Researcher: The surface our nanobody covers lies on CutA, a bacterial divalent-cation tolerance protein. Both chains are numbered sequentially, without antibody numbering.

Target: MTRVPEPAAPTATEDHVVVVLCTAPSREVAAALAEGAVRARLAACVNLVEGVRSFYMWDGALCDELEVQLVLKTTRAHAPALSAHLAHAHPYDVPEVLVLDTDPVSSSAAYQRFVRDGVG

Starting binder: QVQLVESGGGSVQAGGSLRLSCAASGYTDDIQIMAWFRQAPGKGDERVAVILLKADLTNYADSVKGRFTISQDNAKNTVYLQMNSLKPEDTALYYCASQPKSSPPRGKWNWGQGTQVTVSS

In silico complex, binder last:
């Protein structure tokens, strides 16, 4: 009887690449957050997407605001520190900071290496 | 209620330097963002520099990057704008603004009165 080796699973290993979503009230705030995260080596790359229109309930009122979406790439090992950094630096009381998994098998190996090398 | 008072404006020759100050008073514990804006005659407002006070993170307009530096003095509730290598195009009314932490995108900027900067060729 032989054990079949387990395949490399897309699990929450420390090197696993994740995407973090965060919104900011303006281009300048988003850029400050992005630069700070990269310089601190908490994110390898940050995309800024302008023209985001956000609808949400706050204090019982419907809000309709223009925002900037940050898309941050990091590793699972660094995501907690990145999230804490964003929450600390962010001007909102309750900023969007959401961590999304990636598929390590189908995602670019070279880009995943770039992310791993850019953090820590 | 936050009050912002700018100082340090004036006239300077091209290539010179000025340092602007913005002193905040009142309920300053809630301030998270401070910024410098400028308005030149016949032009719209330009956001020149921003600082996220808690993390000391900054960002600059392309037109001033490398020449201007925003900074803060926590103990004095004051932000500064160090302006080096000034050009005639930098001539404007400069004003600081703040936003509180508990007032996300729905809140308006609290504005200072402004200080004039004039750069002669």
């Amino acid at each position: 009887m032989t054990r079949v080796p387990e395949p490399a699973a897309p699990t929450a290993t420390e090197d696993h690449v994740v995407v973090v979503l965060c919104t900011a009230p303006s281009r300048e705030v988003a850029a400050a957050l992005a630069e700070g995260a990269v310089r601190a080596r908490l994110a390898a790359c940050v995309n800024l997407v302008e023209g985001v229109r956000s609808f949400y309930m706050w204090d019982g009122a419907l809000c309709d605001e223009l925002e900037v979406q940050l898309v941050l790439k990091t590793t699972r090992a660094h995501a907690p520190a990145l999230s804490a950094h964003l929450a600390h630096a962010h001007p909102y009381d309750v900023p969007e900071v959401l961590v999304l998994d990636t598929d390590p098998v189908s995602s670019s190996a070279a880009y995943q290496r770039f992310v791993r090398d850019g953090v820590g | 209620q936050v009050q912002l008072v700018e100082s340090g404006g004036g006239s300077v020759q091209a290539g010179g330097s000025l340092r602007l100050s913005c002193a905040a008073s009142g309920y300053t514990d809630d301030i998270q963002i401070m910024a410098w804006f400028r308005q030149a005659p016949g032009k719209g407002d330009e956001r020149v520099a921003v600082i996220l006070l808690k993390a000391d993170l900054t960002n600059y307009a392309d037109s001033v990057k490398g020449r201007f530096t925003i900074s803060q003095d926590n103990a004095k509730n004051t932000v500064y704008l160090q302006m080096n290598s000034l050009k005639p195009e930098d001539t404007a009314l400069y004003y600081c603004a703040s936003q509180p932490k508990s007032s996300p995108p729905r809140g308006k900027w609290n504005w200072g009165q402004g200080t004039q900067v004039t750069v002669s060729s």

What touches what?

Modeller: The binder's CDR2 lies across the target's helical A32, L33, H88 and A89, while framework R47 forms a salt bridge with target E28. CDR1 meets target P91, and CDR3 reaches C63, E65 and Y92. These structures are modelled, so every effect on binding is a prediction, not a measurement.

Researcher: What does S102T+P104T do in the binder's CDR3?

Modeller: It ranks about level with the start, which remains the baseline. T102 makes backbone hydrogen bonds with target P91 and D93, where serine only grazed D93. Position 104 moves from target Y92 to Y56 and W58. The new contacts bring no net gain.

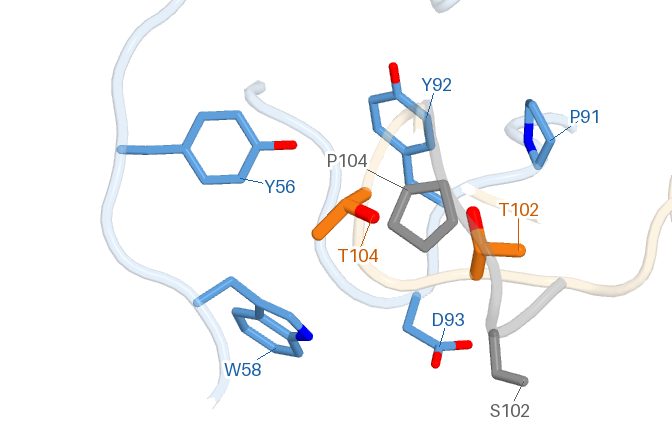
S102T+P104T near target Y56, W58, P91, Y92 and D93, with old side chains gray, new ones orange and target residues blue. Each close-up shows one of several predicted models, with close polar atoms joined by dashes; the discussion ignores those that don't recur across predictions.

Researcher: And I33L, in CDR1?

Modeller: This mutant is predicted to bind better and becomes the baseline. Isoleucine rested on target P91, whereas leucine rests on V29, although binder L52 loses target A32. Branching farther from the backbone may suit that hydrophobic spot. In this model CDR3 also sits differently, with P104 against target Y56 and W58.

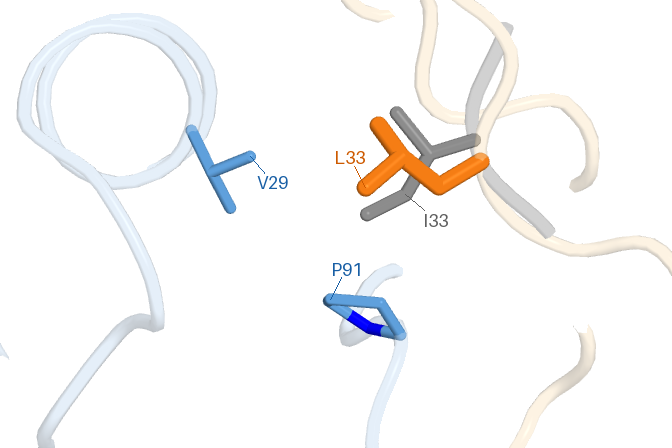
I33L beside target V29 and P91.

Researcher: What about S102T+R106D in CDR3?

Modeller: The ranking hardly moves, so the baseline stays. Position 102 keeps its backbone bond to target P91 but loses D93. Aspartate gives up the salt bridge R106 made with target E65, suggesting that this charge pair is dispensable.

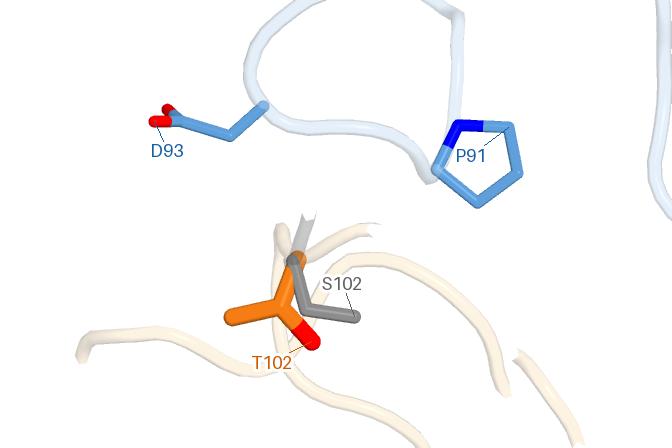
S102T with target P91 and D93.

Researcher: How does V50N+P104V fare?

Modeller: It is far less likely to bind, by the model, and has no reliable pose. Binder V50, in CDR2, lay against target E28, and P104 against Y56 and W58. Added polarity or a looser loop could be responsible, but the mutations can't be separated.

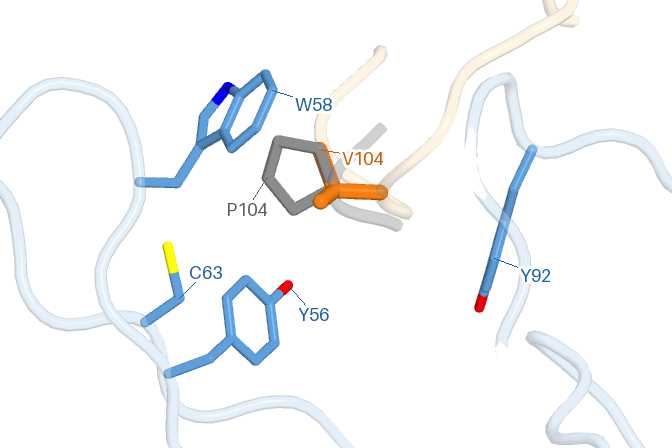
P104V overlaid on the earlier pose, near target Y56, W58, C63 and Y92.

Researcher: And L33A+S102G?

Modeller: That ranks far lower. Binder A33 loses leucine's contact with target V29, probably because it is too short, and G102 retains the backbone bond to P91 but not D93. Binder L57 and N59 also slip off target L33 and E28, respectively.

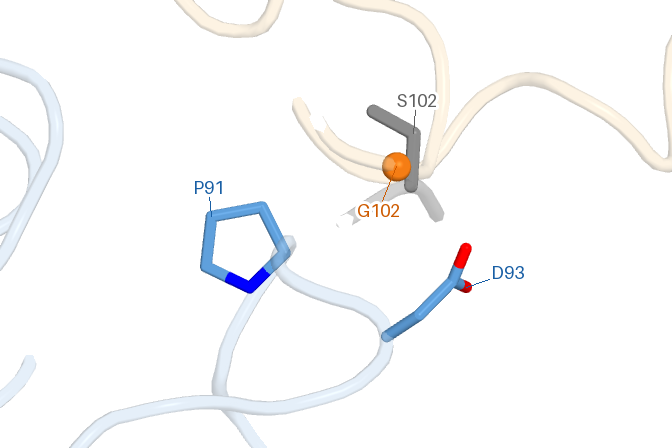
S102G near target P91 and D93.

Researcher: What happens with S103A, in CDR3?

Modeller: Predicted binding is essentially unchanged. Alanine sits against target W58 as serine did, so the hydroxyl seems to add little.

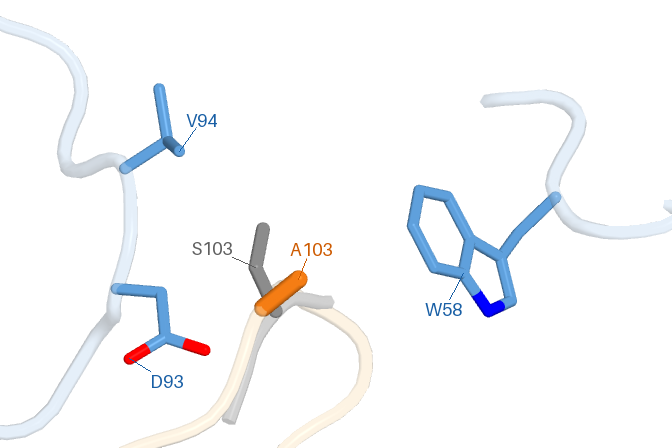
S103A beside target W58, D93 and V94.

Researcher: And S102G alone?

Modeller: The computed effect is neutral. Glycine preserves the bonds to target P91 and D93, which use only backbone atoms. That points to L33A as the main liability in the earlier pair.

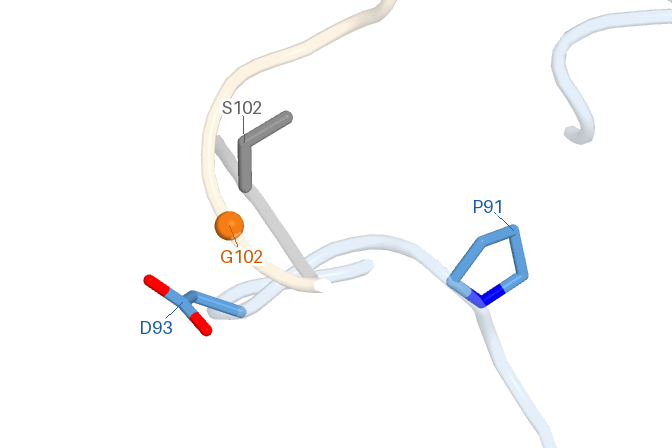
S102G alongside target P91 and D93.

Researcher: What does L33P do?

Modeller: It is predicted to destabilize the complex. Binder P33 leaves target V29 and only brushes P91, while binder K101 loses its hydrogen bond to the backbone of target A87. Proline likely lacks leucine's reach and may bend CDR1 as well.

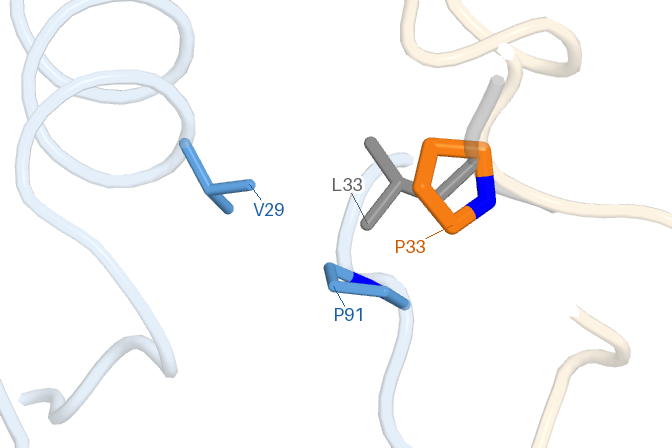
L33P with target V29 and P91.

Researcher: How about K54T+S103V, in CDR2 and CDR3?

Modeller: The pair ranks lower. Like lysine, T54 touches and hydrogen-bonds to target H88, and V103 keeps W58 while adding D93. Binder P105 loses target E65, but neutral mutants lose that too, so the contacts don't explain the drop.

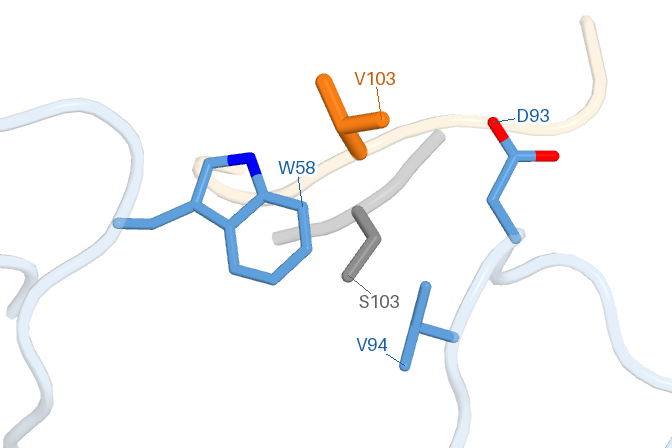
S103V near target W58, D93 and V94.

Researcher: And P105K, in CDR3?

Modeller: It is about as likely to bind as the baseline, by the model. Lysine keeps target Y56, trades E65 for Y92 and forms a salt bridge with E67. The cost of desolvating charges and restraining a flexible side chain may cancel the benefit.

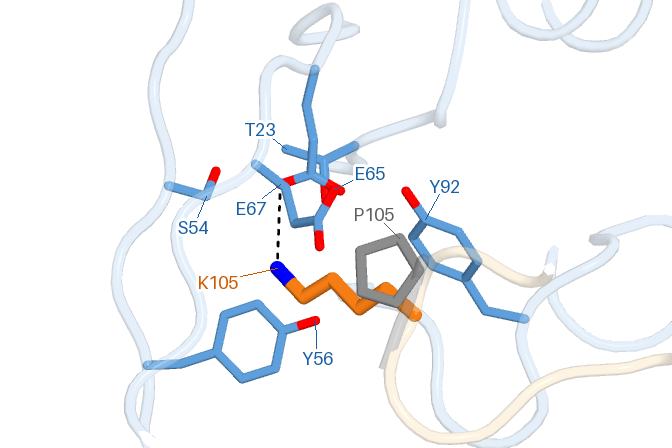
P105K among target Y56, E65, E67 and Y92.

Researcher: What comes of L33W+P104F?

Modeller: This mutant is predicted to bind far worse, and the model cannot place it with confidence. Large rings replace the binder's leucine on target V29 and its proline on Y56 and W58. Crowding at either site is plausible.

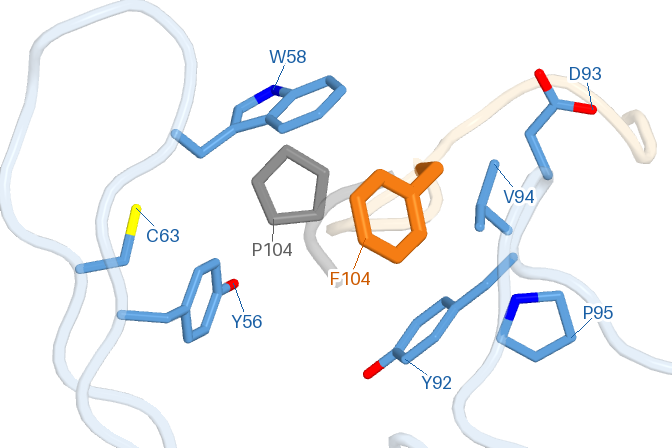
P104F near target Y56, W58, C63 and Y92.

Researcher: And P104T by itself?

Modeller: It ranks much the same as the baseline. Threonine meets target Y56 and W58 just as proline does, so the ring appears optional. Since valine resembles threonine in shape, V50N becomes the likelier culprit in V50N+P104V, though that is an inference.

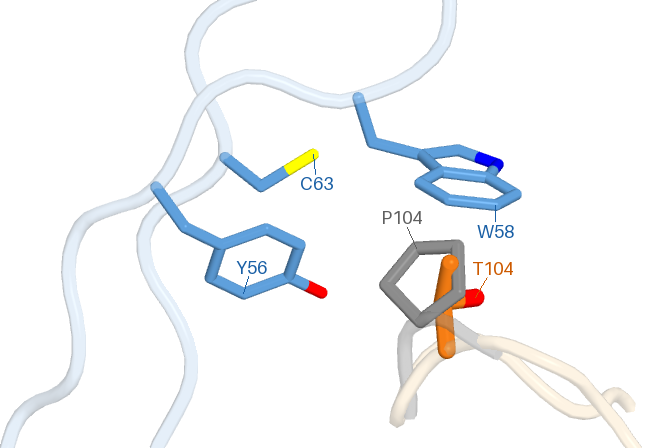
P104T beside target Y56, W58 and C63.

Researcher: What about L52F, in CDR2?

Modeller: It is computed to be strongly unfavorable, with no dependable pose. Binder L52 nestles among target V29, L33 and P91. Phenylalanine is hydrophobic too, so its larger, rigid ring probably doesn't fit.

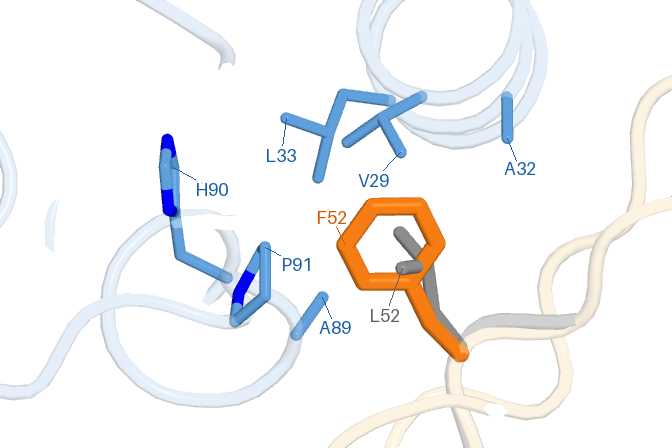
L52F overlaid on the earlier pose, among target V29, A32, L33 and P91.

Researcher: How does V50A+P105E do?

Modeller: It ranks far lower, and the binder shifts. Binder position 50 loses target E28 and position 105 loses Y56 and E65, while R47 and K54 stop resting on target E28 and H88. Alanine may leave a gap, or glutamate may be repelled by target E65 and E67.

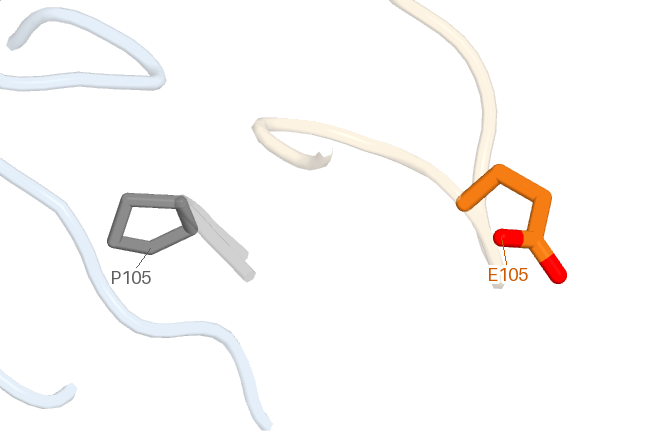
P105E with the old binder overlaid on the new pose, and no target residue close enough to draw.

Researcher: And V50K+S103L?

Modeller: The model finds it much less likely to bind and settles on no clear pose. Lysine might seem a partner for target E28, but binder V50 packed against that residue, and a long charged chain may not fit there. Leucine could also crowd target W58, where S103 sat.

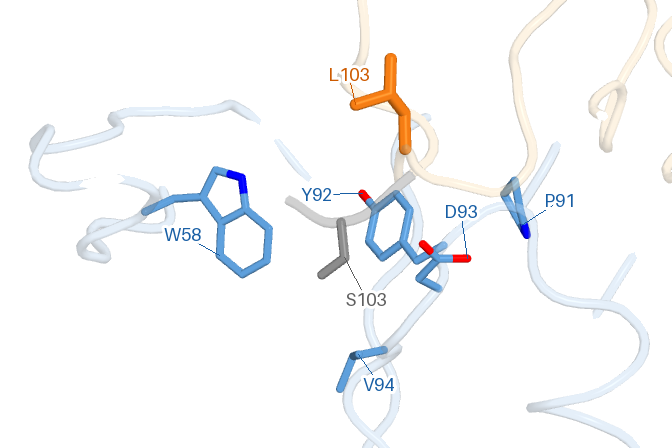
S103L overlaid on the earlier pose, near target W58, Y92, D93 and V94.

Researcher: What does L57Q+T58I do in CDR2?

Modeller: It is predicted to destabilize the complex severely, leaving the pose uncertain. Binder L57 covered target A32, L33 and G36, whereas T58 only skimmed A32 and E35. A polar amide on that nonpolar patch is the likelier problem, though neither mutation is tested alone.

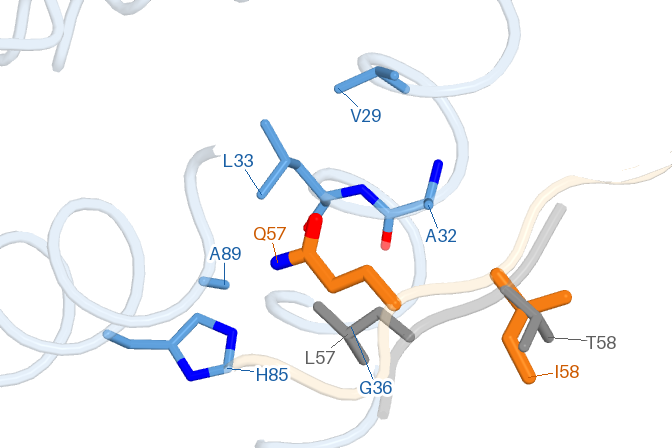
L57Q+T58I overlaid on the earlier pose, near target A32, L33 and G36.

Researcher: And S102V+S103G?

Modeller: This mutant is predicted to bind better and becomes the baseline. V102 keeps the backbone bond to target P91, though not D93, and G103 exchanges contact with W58 for a backbone bond to V94. Binder K101 gains hydrogen bonds to the backbones of target H88 and H90, and P104 bonds to Y92. Glycine's flexibility may let CDR3 settle along the target loop, but the credit belongs to the pair.

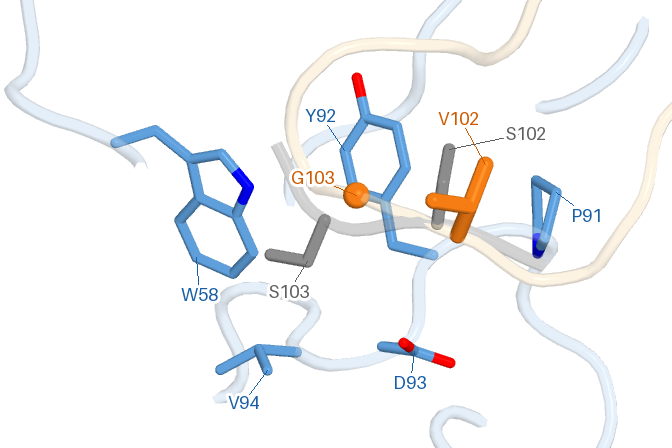
S102V+S103G beside target W58, P91, Y92, D93 and V94.

Researcher: Which design comes out best overall?

Modeller: The one carrying I33L+S102V+S103G. It ranks far higher than the start, and its interface is predicted with confidence.

Final binder: QVQLVESGGGSVQAGGSLRLSCAASGYTDDIQLMAWFRQAPGKGDERVAVILLKADLTNYADSVKGRFTISQDNAKNTVYLQMNSLKPEDTALYYCASQPKVGPPRGKWNWGQGTQVTVSS

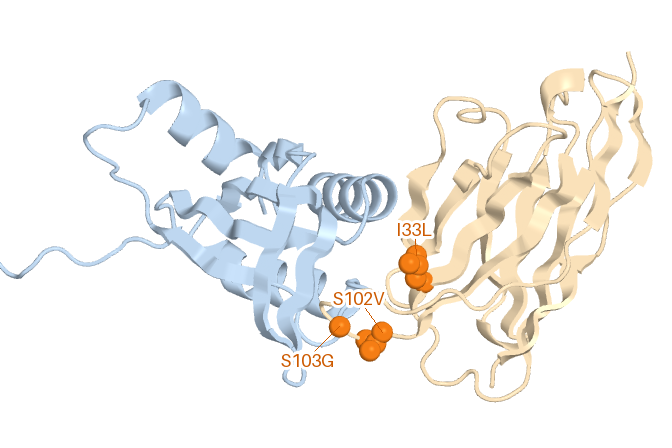
The final complex, with the target pale blue, the binder pale orange and side chains that differ from the start as orange spheres.

Researcher: So what does this target want from a binder?

Modeller: The predictions favor medium-sized aliphatic side chains on the helical patch: binder L33 on target V29, L52 among V29, L33 and P91, and L57 over A32, L33 and G36. They also favor keeping binder V50 against target E28, beside the R47 salt bridge, although position 50 changes only in paired mutants.

In CDR3, they favor backbone hydrogen bonds to the target's P91 to V94 loop, with valine and glycine together at binder positions 102 and 103, and a compact residue such as proline or threonine at 104, against target Y56 and W58. Gaining a salt bridge at 105 or losing one at 106 appears to matter little.

The models argue against shortening binder L33 or putting phenylalanine at 52. Less certainly, because the evidence comes from pairs, they disfavor polar residues at 50 and 57, large rings at 33 and 104, bulk at 103 and an acid at 105.